Designing an antibody Fv against a MerR family transcriptional regulator

A lone histidine sits midway along the helical site considered here, on a MerR family transcriptional regulator from Selenomonadaceae. To one side lies a cluster of arginines, and to the other a mix of acidic, polar and hydrophobic residues.

Target sequence: MHEELLDAGCSPACQAEYDALPDDAARLCYLKRHRRRLVDELHRQQEKLSCLDYMIFELEQRGKGRDIV

Starting Fv: VH: EVQLVQSGAEVKKPGESLKISCKGSGYFFTLFYIGWVRQMPGKGLEWMGYIYPGDSEIRYSEKFKVQVTISADKSISTAYLQWSSLKASDTAMYYCARAHKYLDEPERFKVWGQGTLVTVSS VL: DIVMTQTPLSLSVTPGQPASISCRSSQSVQDDYATDLLHWYLQKPGQSPQLLIYEADFRHSGVPDRFSGSGSGTDFTLKISRVEAEDVGVYYCMQNFNGRITFGQGTKVEIK

Backbone model:
């Protein structure tokens, strides 16, 4: 078990794929693709938070602008 | 739904001023870049510049930095592109587009406005 | 500015046949993490541009798998394995290296 890979969000299946690669060049390529996948997940979470904050803002404005129904 | 809705088509004369708008809805406006892209009739896409409304960071393409002003009003989730004195060569379609902020820079544009056609003729 | 050069500028394709578009940058568009900051857009007639491929080879959500991207550094390729009628439009490559953006000239794809 690779503690460093686990800390980087690499599941046991991901670690098995990493271990099966033939050399360090292939492993480096794999890690760089994993990094790109993590950045995509970061952006998905940012989008979710943005949509949620918009909904919170809209509800707060309804409370300020008129009686809440 | 995340949307960018642009102001309507404009017909103007040379020398007039113009300010067109791009309103973001369905998301928190200050967390993303808004860029402006020009497309002259029958031509390709040209990046003009972008703004990060969160801190009003603005970057212009060198071609456009003295020709237009980019701005935003975060209180109404709206970005603007404006000219102080239009020329016939400003006749084009203008798009706004949204990009995620990553490492203090915009990434690729994922959401686009519908475009604003600006016609400048005598 | 980084110049993006597309070839061909126009392409006429029989439906169901493959298409290939090249994009070459005047300098590397790779960041410090070896990520190629090269993206492909399609502008269908009368529409806004839409993202197809990002970072050279990732398909954007909802893009059919007949679209694929490849390349690294300065040379990039977009391939359509089987061109369909709805694929008609102008294809642009775009780079965003160091927070400055440039587009290629566009490649018009038509059905013959």
């Amino acid at each position: 078990m690779h503690e460093e890979l686990l800390d980087a969000g690499c599941s046991p299946a991901c670690q098995a794929e990493y271990d099966a690669l033939p050399d360090d060049a292939a492993r480096l390529c794999y890690l760089k693709r994993h990094r790109r996948r993590l950045v995509d997940e970061l952006h998905r979470q940012q989008e979710k938070l943005s949509c949620l904050d918009y909904m919170i803002f809209e509800l707060e404005q309804r409370g300020k602008g008129r009686d809440i129904v | 739904e995340v949307q960018l809705v642009q102001s309507g088509a404009e017909v103007k004369k040379p020398g007039e001023s113009l300010k067109i708008s791009c309103k973001g809805s369905g998301y928190f406006f200050t967390l993303f870049y808004i860029g402006w892209v020009r497309q002259m009739p029958g031509k390709g896409l040209e990046w003009m510049g972008y703004i990060y409304p969160g801190d009003s960071e603005i970057r212009y393409s060198e071609k456009f930095k003295v020709q237009v002003t980019i701005s935003a009003d975060k209180s109404i989730s709206t970005a603007y592109l404006q000219w102080s004195s239009l020329k016939a060569s400003d006749t084009a379609m203008y798009y706004c587009a949204r990009a995620h902020k990553y490492l203090d820079e915009p990434e690729r544009f994922k959401v686009w406005g519908q475009g604003t056609l600006v016609t400048v003729s005598s | 500015d980084i110049v993006m050069t597309q070839t061909p500028l126009s392409l006429s394709v029989t439906p169901g046949q493959p298409a290939s578009i090249s994009c070459r940058s005047s300098q590397s568009v790779q960041d410090d993490y070896a990520t190629d900051l090269l993206h492909w857009y399609l502008q269908k007639p009368g529409q806004s541009p839409q993202l197809l491929i990002y970072e050279a080879d990732f398909r954007h959500s909802g893009v059919p798998d007949r679209f694929s991207g490849s390349g690294s550094g300065t040379d990039f390729t977009l391939k359509i394995s089987r061109v369909e009628a709805e694929d008609v439009g102008v294809y642009y490559c775009m780079q965003n290296f160091n927070g400055r953006i440039t587009f290629g000239q566009g490649t018009k794809v038509e059905i013959k």

Every structure and outcome here is a computed prediction, and binding has not been measured. H: and L: mark the antibody's heavy and light chains, and target residues have no prefix. Numbering is sequential along each chain. The parent is the best design so far, to which each new set of edits is applied.

Design 1. H:Phe32His + L:Tyr33Gln + L:Glu55Phe + L:Phe58Tyr alters CDR-H1, CDR-L1 and CDR-L2. The starting Fv has no reliable placement on the target, so the old residues have no assignable partners. The result is inferior by the score. Its placement is also uncertain, leaving no contacts to explain why.

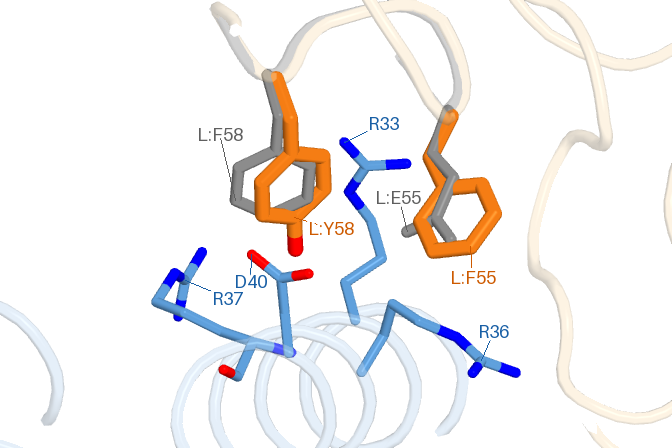
L:Phe58Tyr and L:Glu55Phe near Arg33, Arg36, Arg37 and Asp40, with the old binder laid onto the new pose, old side chains gray, new ones orange and target residues blue. Throughout, dashed lines are the polar contacts of just the one model drawn; the text goes by what most predictions agree on, which may be fewer bonds.

Design 2. H:Tyr27Val + H:Phe32Ala + H:His100Phe + L:Tyr33Asp removes aromatic rings from CDR-H1 and CDR-L1 and makes CDR-H3 more hydrophobic. By the score it is inferior to the parent, and its docking remains unresolved.

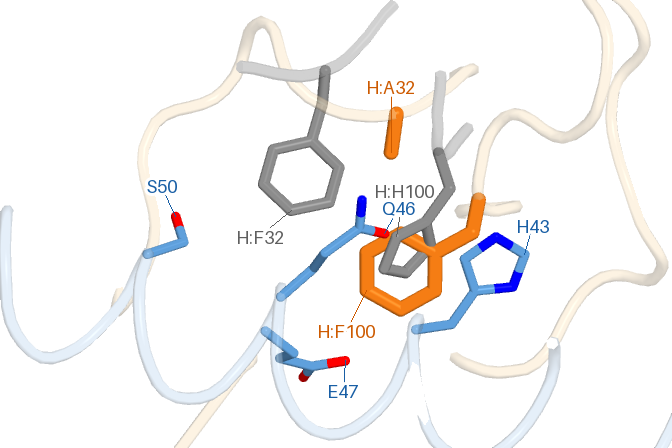
H:His100Phe and H:Phe32Ala, shown with His43, Gln46, Glu47 and Ser50.

Design 3. H:Phe32His + H:Tyr102Leu + L:Val29Leu + L:Ala34Gly changes the same loops in a different way. This combination is inferior too, with no trustworthy geometry from which to draw a reason.

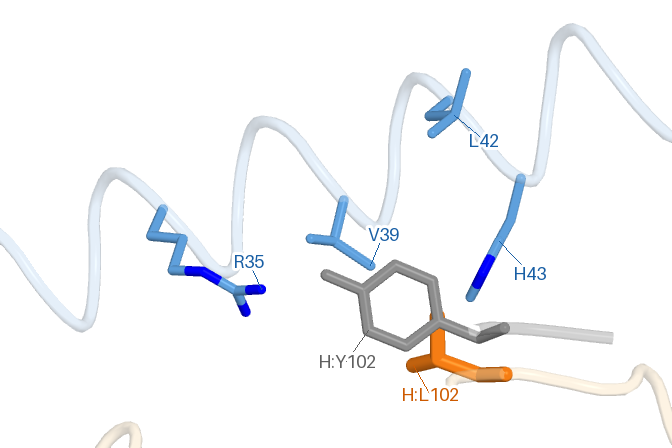
H:Tyr102Leu beside Arg35, Val39, Leu42 and His43.

Design 4. L:Tyr33Thr alone trades a large CDR-L1 ring for a short side chain that still bears a hydroxyl. It scores as inferior. The ring may be useful, although the complex is too uncertain to show how.

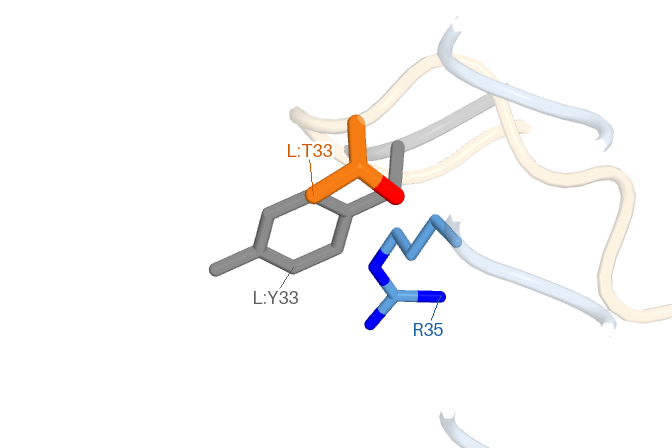
L:Tyr33Thr next to Arg35.

Design 5. H:Leu31Asp replaces a hydrophobic CDR-H1 residue, whose partners are unknown, with a small acid. The design is superior by the score and becomes the parent. The Fv now has a credible pose, in which H:Asp31 rests against Ser50 and hydrogen bonds to it. That polar contact probably helps locate the loop, despite the like charge of nearby Asp53.

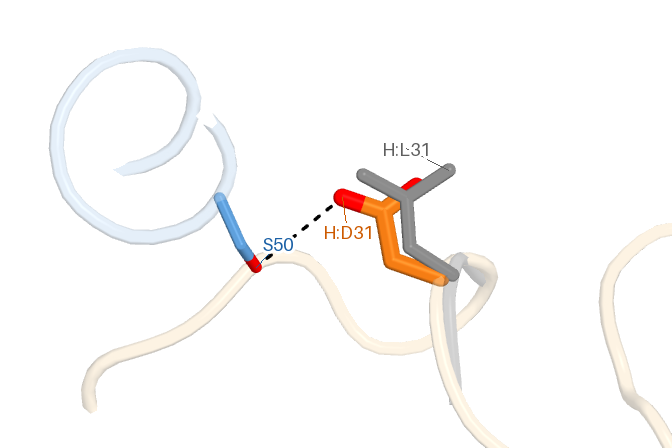
H:Leu31Asp next to Ser50.

Design 6. The edits are H:Tyr27Val + H:Phe32Thr + L:Tyr33Gly + L:Glu55Asp. In the parent, H:Tyr27 grazes Ser50 and Tyr54, H:Phe32 lies against Glu47 and Ser50, L:Tyr33 leans on Arg35, and L:Glu55 has a backbone hydrogen bond with Arg36. The outcome is far inferior by the score, and the pose becomes unreliable. Shrinking side chains at both ends of the interface plausibly removes too much support.

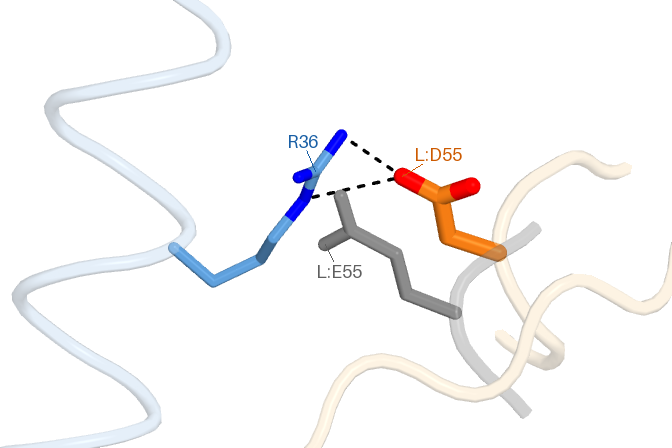
L:Glu55Asp beside Arg36.

Design 7. H:Asp31Phe + H:Phe32Tyr + H:Tyr102Leu + L:His60Glu changes the CDR-H1 pair at Ser50 and a light-chain residue with no lasting contact. It also replaces H:Tyr102, which hydrogen bonds to Arg35 and nestles against Val39, Leu42 and His43. This design is inferior by the score. H:Phe31 meets Leu49 and Ser50, and H:Tyr32 bonds to Glu47, but H:Leu102 reaches only Val39, and H:His100 loses its hydrogen bond to Gln46. The losses in CDR-H3 may outweigh the gains.

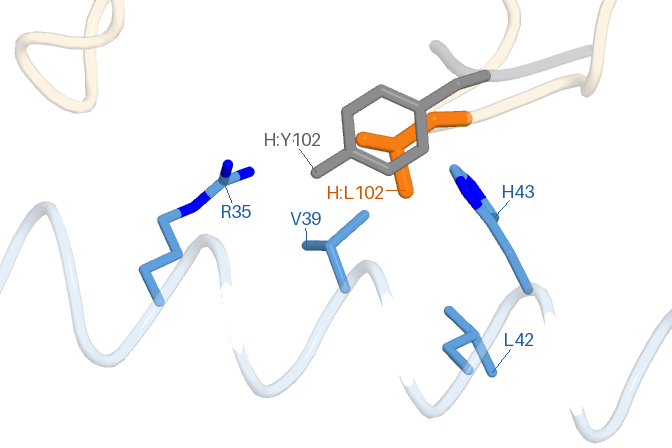
H:Tyr102Leu with Arg35, Val39, Leu42 and His43 around it.

Design 8. H:Asp31Pro puts a rigid ring in place of the acid bonded to Ser50. By the score, it is inferior. Proline makes no steady contact, and H:Phe32 slips off Glu47, though H:His100 gains packing against Gln46. The missing hydrogen bond and a constrained backbone are both likely costs.

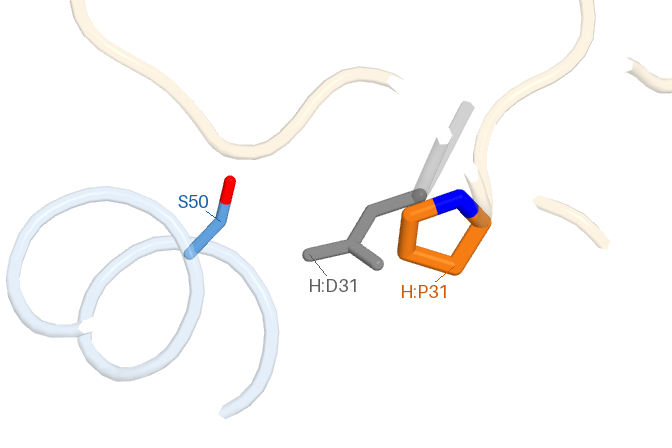
H:Asp31Pro near Ser50.

Design 9. L:His60Asp adds negative charge at a CDR-L2 position with no regular target partner. The score is essentially level, and the parent stays. L:Asp60 finds no partner either. The H:His100 bond to Gln46 and the H:Tyr102 contact with Leu42 disappear, suggesting that neither is decisive.

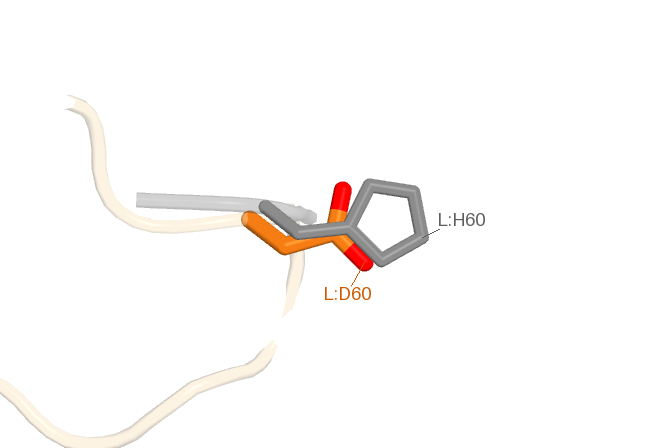
L:His60Asp, with no target residue close enough to draw.

Design 10. Next comes H:Asp31Tyr + H:His100Tyr + H:Glu107Tyr + H:Lys110Gln. Beforehand, H:Asp31 bonds to Ser50, H:His100 touches His43 and bonds to Gln46, H:Glu107 bonds to His43, and H:Lys110 has no stable contact. The set proves superior by the score and is carried forward. H:Tyr31 spans Leu49, Ser50 and Asp53 and hydrogen bonds to the last. H:Tyr100 and H:Tyr107 lie against His43, while H:Gln110 brushes Glu47. Turning repulsion at Asp53 into a hydrogen bond is an attractive explanation, but that edit is not tested alone.

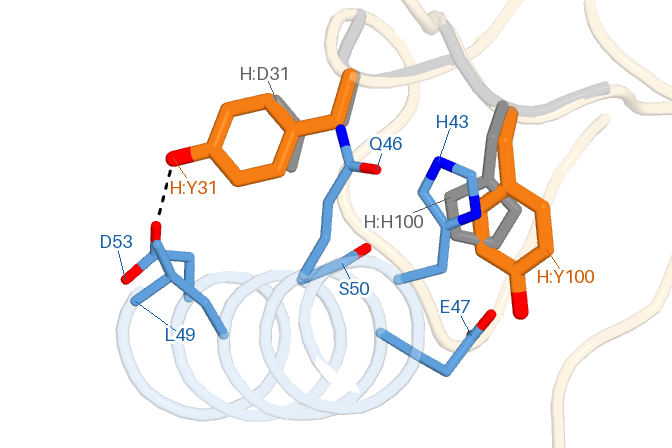
H:Asp31Tyr and H:His100Tyr along His43, Gln46, Glu47, Leu49, Ser50 and Asp53.

Design 11. H:Glu105Lys reverses the charge of a CDR-H3 residue that does not engage the target. The design is comparable to the parent by the score and is not adopted. The lysine is equally unengaged, and a new contact between H:Phe28 and Phe57 brings no evident benefit.

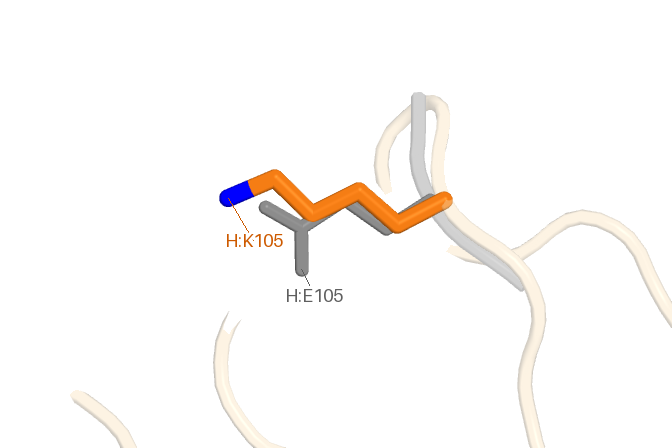
H:Glu105Lys, with no target residue within drawing range.

Design 12. H:Tyr107Glu returns the original glutamate to a position where tyrosine rests on His43. The reversion is superior by the score and becomes the parent. H:Glu107 keeps the packing and restores the hydrogen bond to His43. Elsewhere, H:Tyr100 bonds to Glu47, H:Tyr102 regains Leu42, and L:Glu55 no longer sits close to the like-charged Asp40. His43 seems to prefer a carboxylate here, so design 10 probably advanced in spite of H:Tyr107.

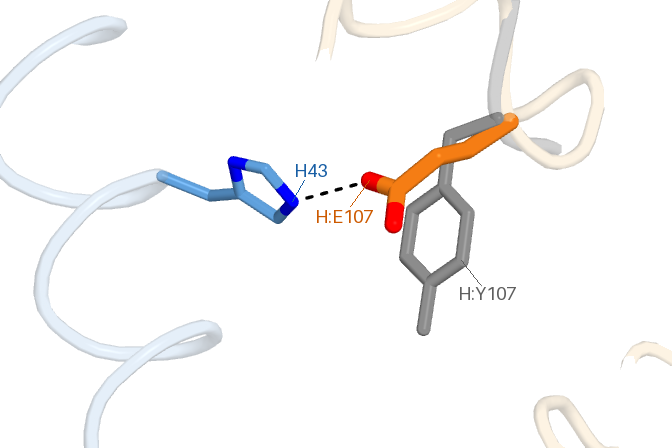
H:Tyr107Glu beside His43.

Design 13. H:Tyr31Asn + H:Phe32Tyr + H:Tyr100Arg + L:Thr35Asp reaches along the whole site. The old CDR-H1 residues cover the stretch from Gln46 to Asp53, H:Tyr100 links His43 and Glu47, and L:Thr35 touches Arg36. By the score the design is far inferior, and it can no longer be placed with confidence. Losing the rings of H:Tyr31 and H:Tyr100 may contribute, but the edits cannot be separated.

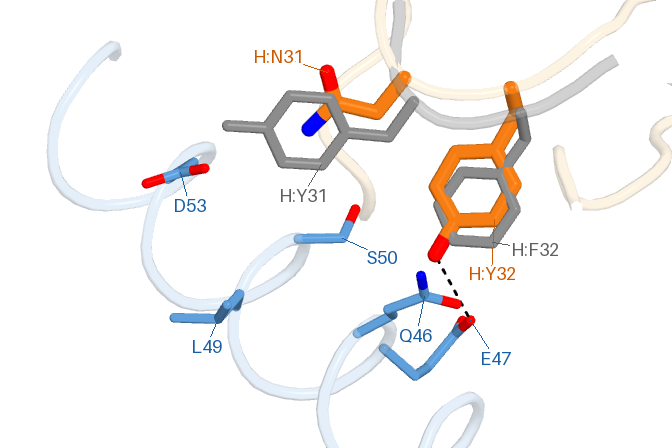
H:Phe32Tyr and H:Tyr31Asn with Gln46, Glu47, Leu49, Ser50 and Asp53.

Design 14. The combination is H:Gly26Met + H:Phe32Tyr + H:Glu105Lys + L:Asn98Gln. H:Gly26 only skims Cys51 and Tyr54, H:Phe32 lies on Glu47 and Ser50, and the other two lack steady partners. It is superior by the score, and all four edits are kept. H:Met26 settles against Tyr54, H:Tyr32 adds a hydrogen bond to Glu47 while retaining the ring's packing, and H:Tyr100 gains packing on Glu47. H:Lys105 and L:Gln98 remain unengaged, so the CDR-H1 edits are the likelier contributors, though neither is isolated.

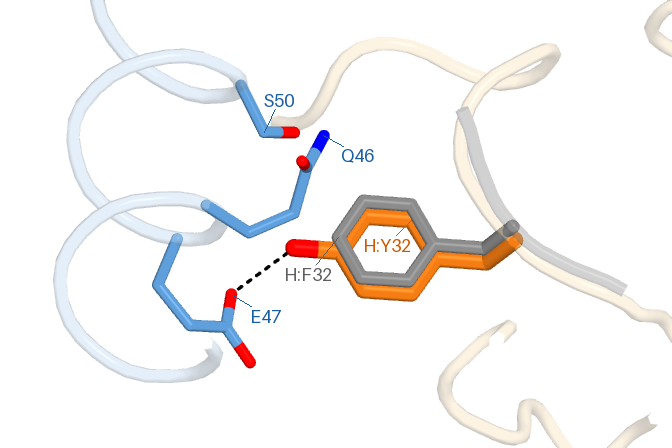
H:Phe32Tyr near Gln46, Glu47 and Ser50.

Design 15. L:Asp57Leu exchanges an acid that forms salt bridges with Arg33 and Arg36 for a hydrophobic residue of similar shape. This single edit is far inferior by the score. Leucine holds no contact, H:Arg108 loses its salt bridge to Asp40, and L:Phe58 also leaves Asp40. The aspartate apparently anchors CDR-L2 at the arginine cluster and keeps neighboring contacts aligned.

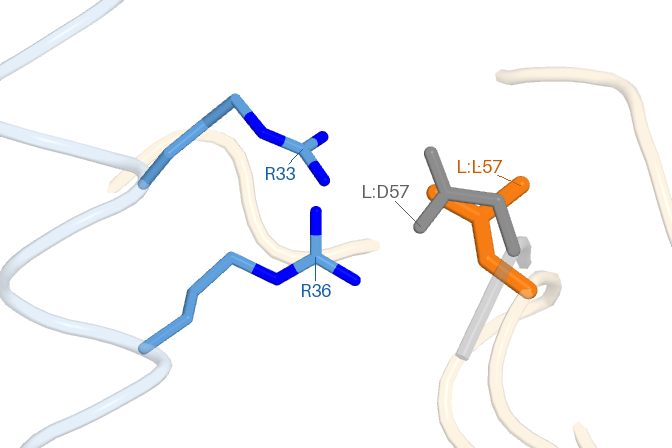
L:Asp57Leu beside Arg33 and Arg36.

Design 16. H:Tyr27Leu + H:Tyr100His + H:Arg108Gly + L:Tyr33Val replaces the arginine paired with Asp40. It also changes the tyrosines that respectively graze Ser50 and Tyr54, cover His43 and Glu47, and lean on Arg35. The score marks it as far inferior. H:Leu27, H:His100 and L:Val33 still touch the target, and H:Glu107 gains a salt bridge to Arg36, but H:Gly108 has no partner. H:Phe28 loosens from Ser50, and H:Tyr32 loses its bond to Glu47. The lost Asp40 pairing is a reasonable suspect among several.

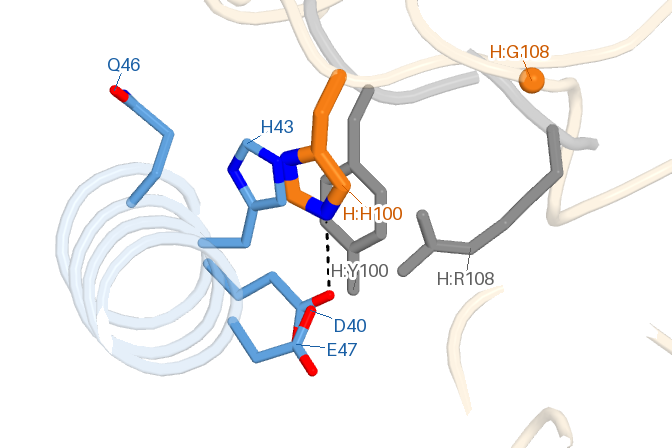
H:Tyr100His and H:Arg108Gly with Asp40, His43, Gln46 and Glu47.

Design 17. H:Tyr27Phe + H:Tyr31Leu + H:Arg98Tyr + L:Tyr33Trp alters the glancing contact at Ser50 and Tyr54, the hydrogen bond to Asp53, a salt bridge to Glu47 and the packing on Arg35, in that order. It is far inferior to the parent by the score. H:Phe27 meets Cys51 and L:Trp33 stays on Arg35, but H:Leu31 makes only a backbone hydrogen bond with Gln46. H:Tyr98 offers Glu47 a hydrogen bond without the opposite charge, and H:Tyr32 stops bonding to it. Poorer matching of Glu47 and Asp53 probably contributes.

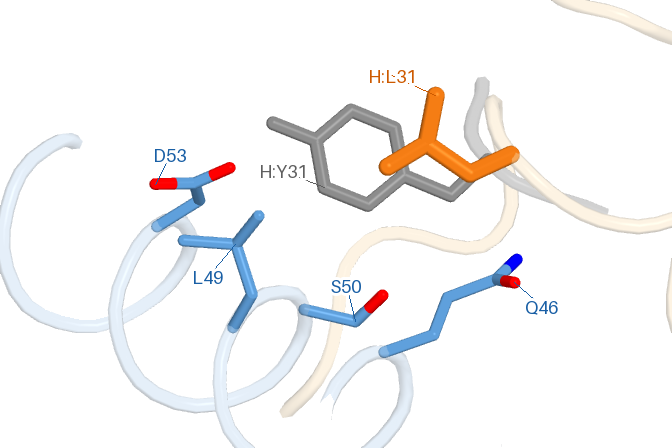
H:Tyr31Leu near Gln46, Leu49, Ser50 and Asp53.

Design 18. Here the edits are H:Tyr27Leu + H:Tyr102Thr + H:Arg108Lys + L:Ala34His. In the parent, H:Tyr27 brushes Ser50 and Tyr54, H:Tyr102 stretches from Arg35 to His43, H:Arg108 pairs with Asp40, and L:Ala34 touches Lys32. The result is far inferior by the score, with no dependable pose. Threonine is probably too short to stand in for H:Tyr102, though no contacts are available to confirm this.

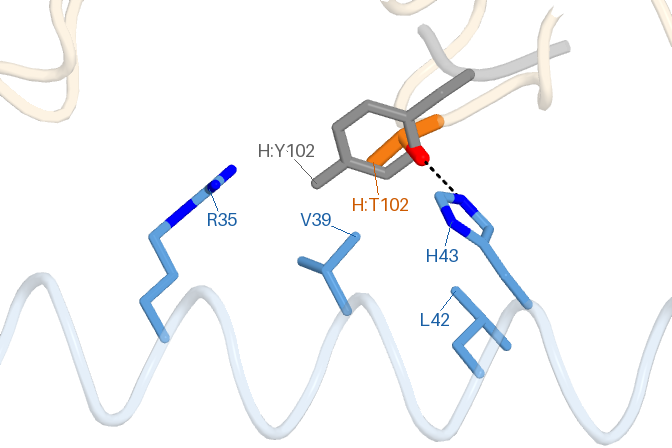
H:Tyr102Thr beside Arg35, Val39, Leu42 and His43.

The best overall is design 14, which is far superior to the start by the score and has a moderately confident predicted interface. Relative to the starting Fv, it carries H:Gly26Met + H:Leu31Tyr + H:Phe32Tyr + H:His100Tyr + H:Glu105Lys + H:Lys110Gln + L:Asn98Gln.

Final Fv: VH: EVQLVQSGAEVKKPGESLKISCKGSMYFFTYYYIGWVRQMPGKGLEWMGYIYPGDSEIRYSEKFKVQVTISADKSISTAYLQWSSLKASDTAMYYCARAYKYLDKPERFQVWGQGTLVTVSS VL: DIVMTQTPLSLSVTPGQPASISCRSSQSVQDDYATDLLHWYLQKPGQSPQLLIYEADFRHSGVPDRFSGSGSGTDFTLKISRVEAEDVGVYYCMQNFQGRITFGQGTKVEIK

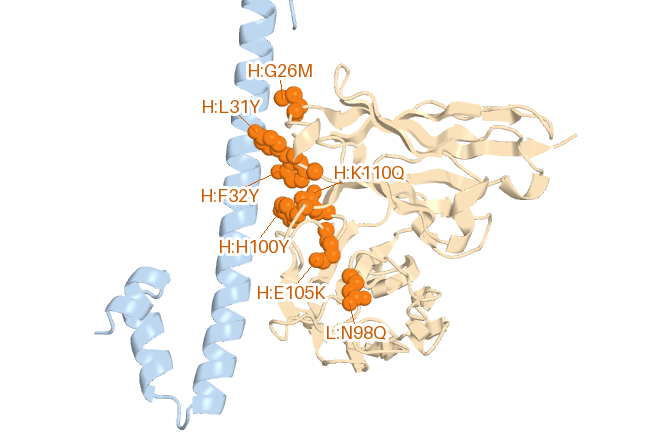
The whole final complex, with the target pale blue, the binder pale orange and side chains that differ from the start as orange spheres.

The predictions favor a binder that matches the changing chemistry along this helix. At the basic end, that means acids: L:Asp57 pairs with Arg33 and Arg36, supported by L:Glu55, while L:Tyr33 and L:Phe58 lay rings against the arginines. Farther along, the charges reverse, with H:Arg108 meeting Asp40 and H:Arg98 meeting Glu47. Between those acids, His43 is best served by the carboxylate of H:Glu107 and the rings of H:Tyr100 and H:Tyr102, the latter also covering Val39 and Leu42.

Toward the other end, the favored side chains both pack and donate a hydrogen bond, as H:Tyr32 does at Glu47 and H:Tyr31 at Asp53. H:Phe28 holds Ser50 through backbone bonding and packing, and H:Met26 covers the target's Tyr54. Evidence from single edits is clearest for L:Asp57, H:Glu107 and aspartate over leucine or proline at H:31, while most other preferences rest on grouped edits and modelled contacts.

The predictions argue against making L:Asp57 hydrophobic, putting proline at H:31, and combinations that shrink the interface aromatics or replace the paired arginines. Charge changes at positions off the interface, such as L:60 and H:105, are expected to do little for binding on their own.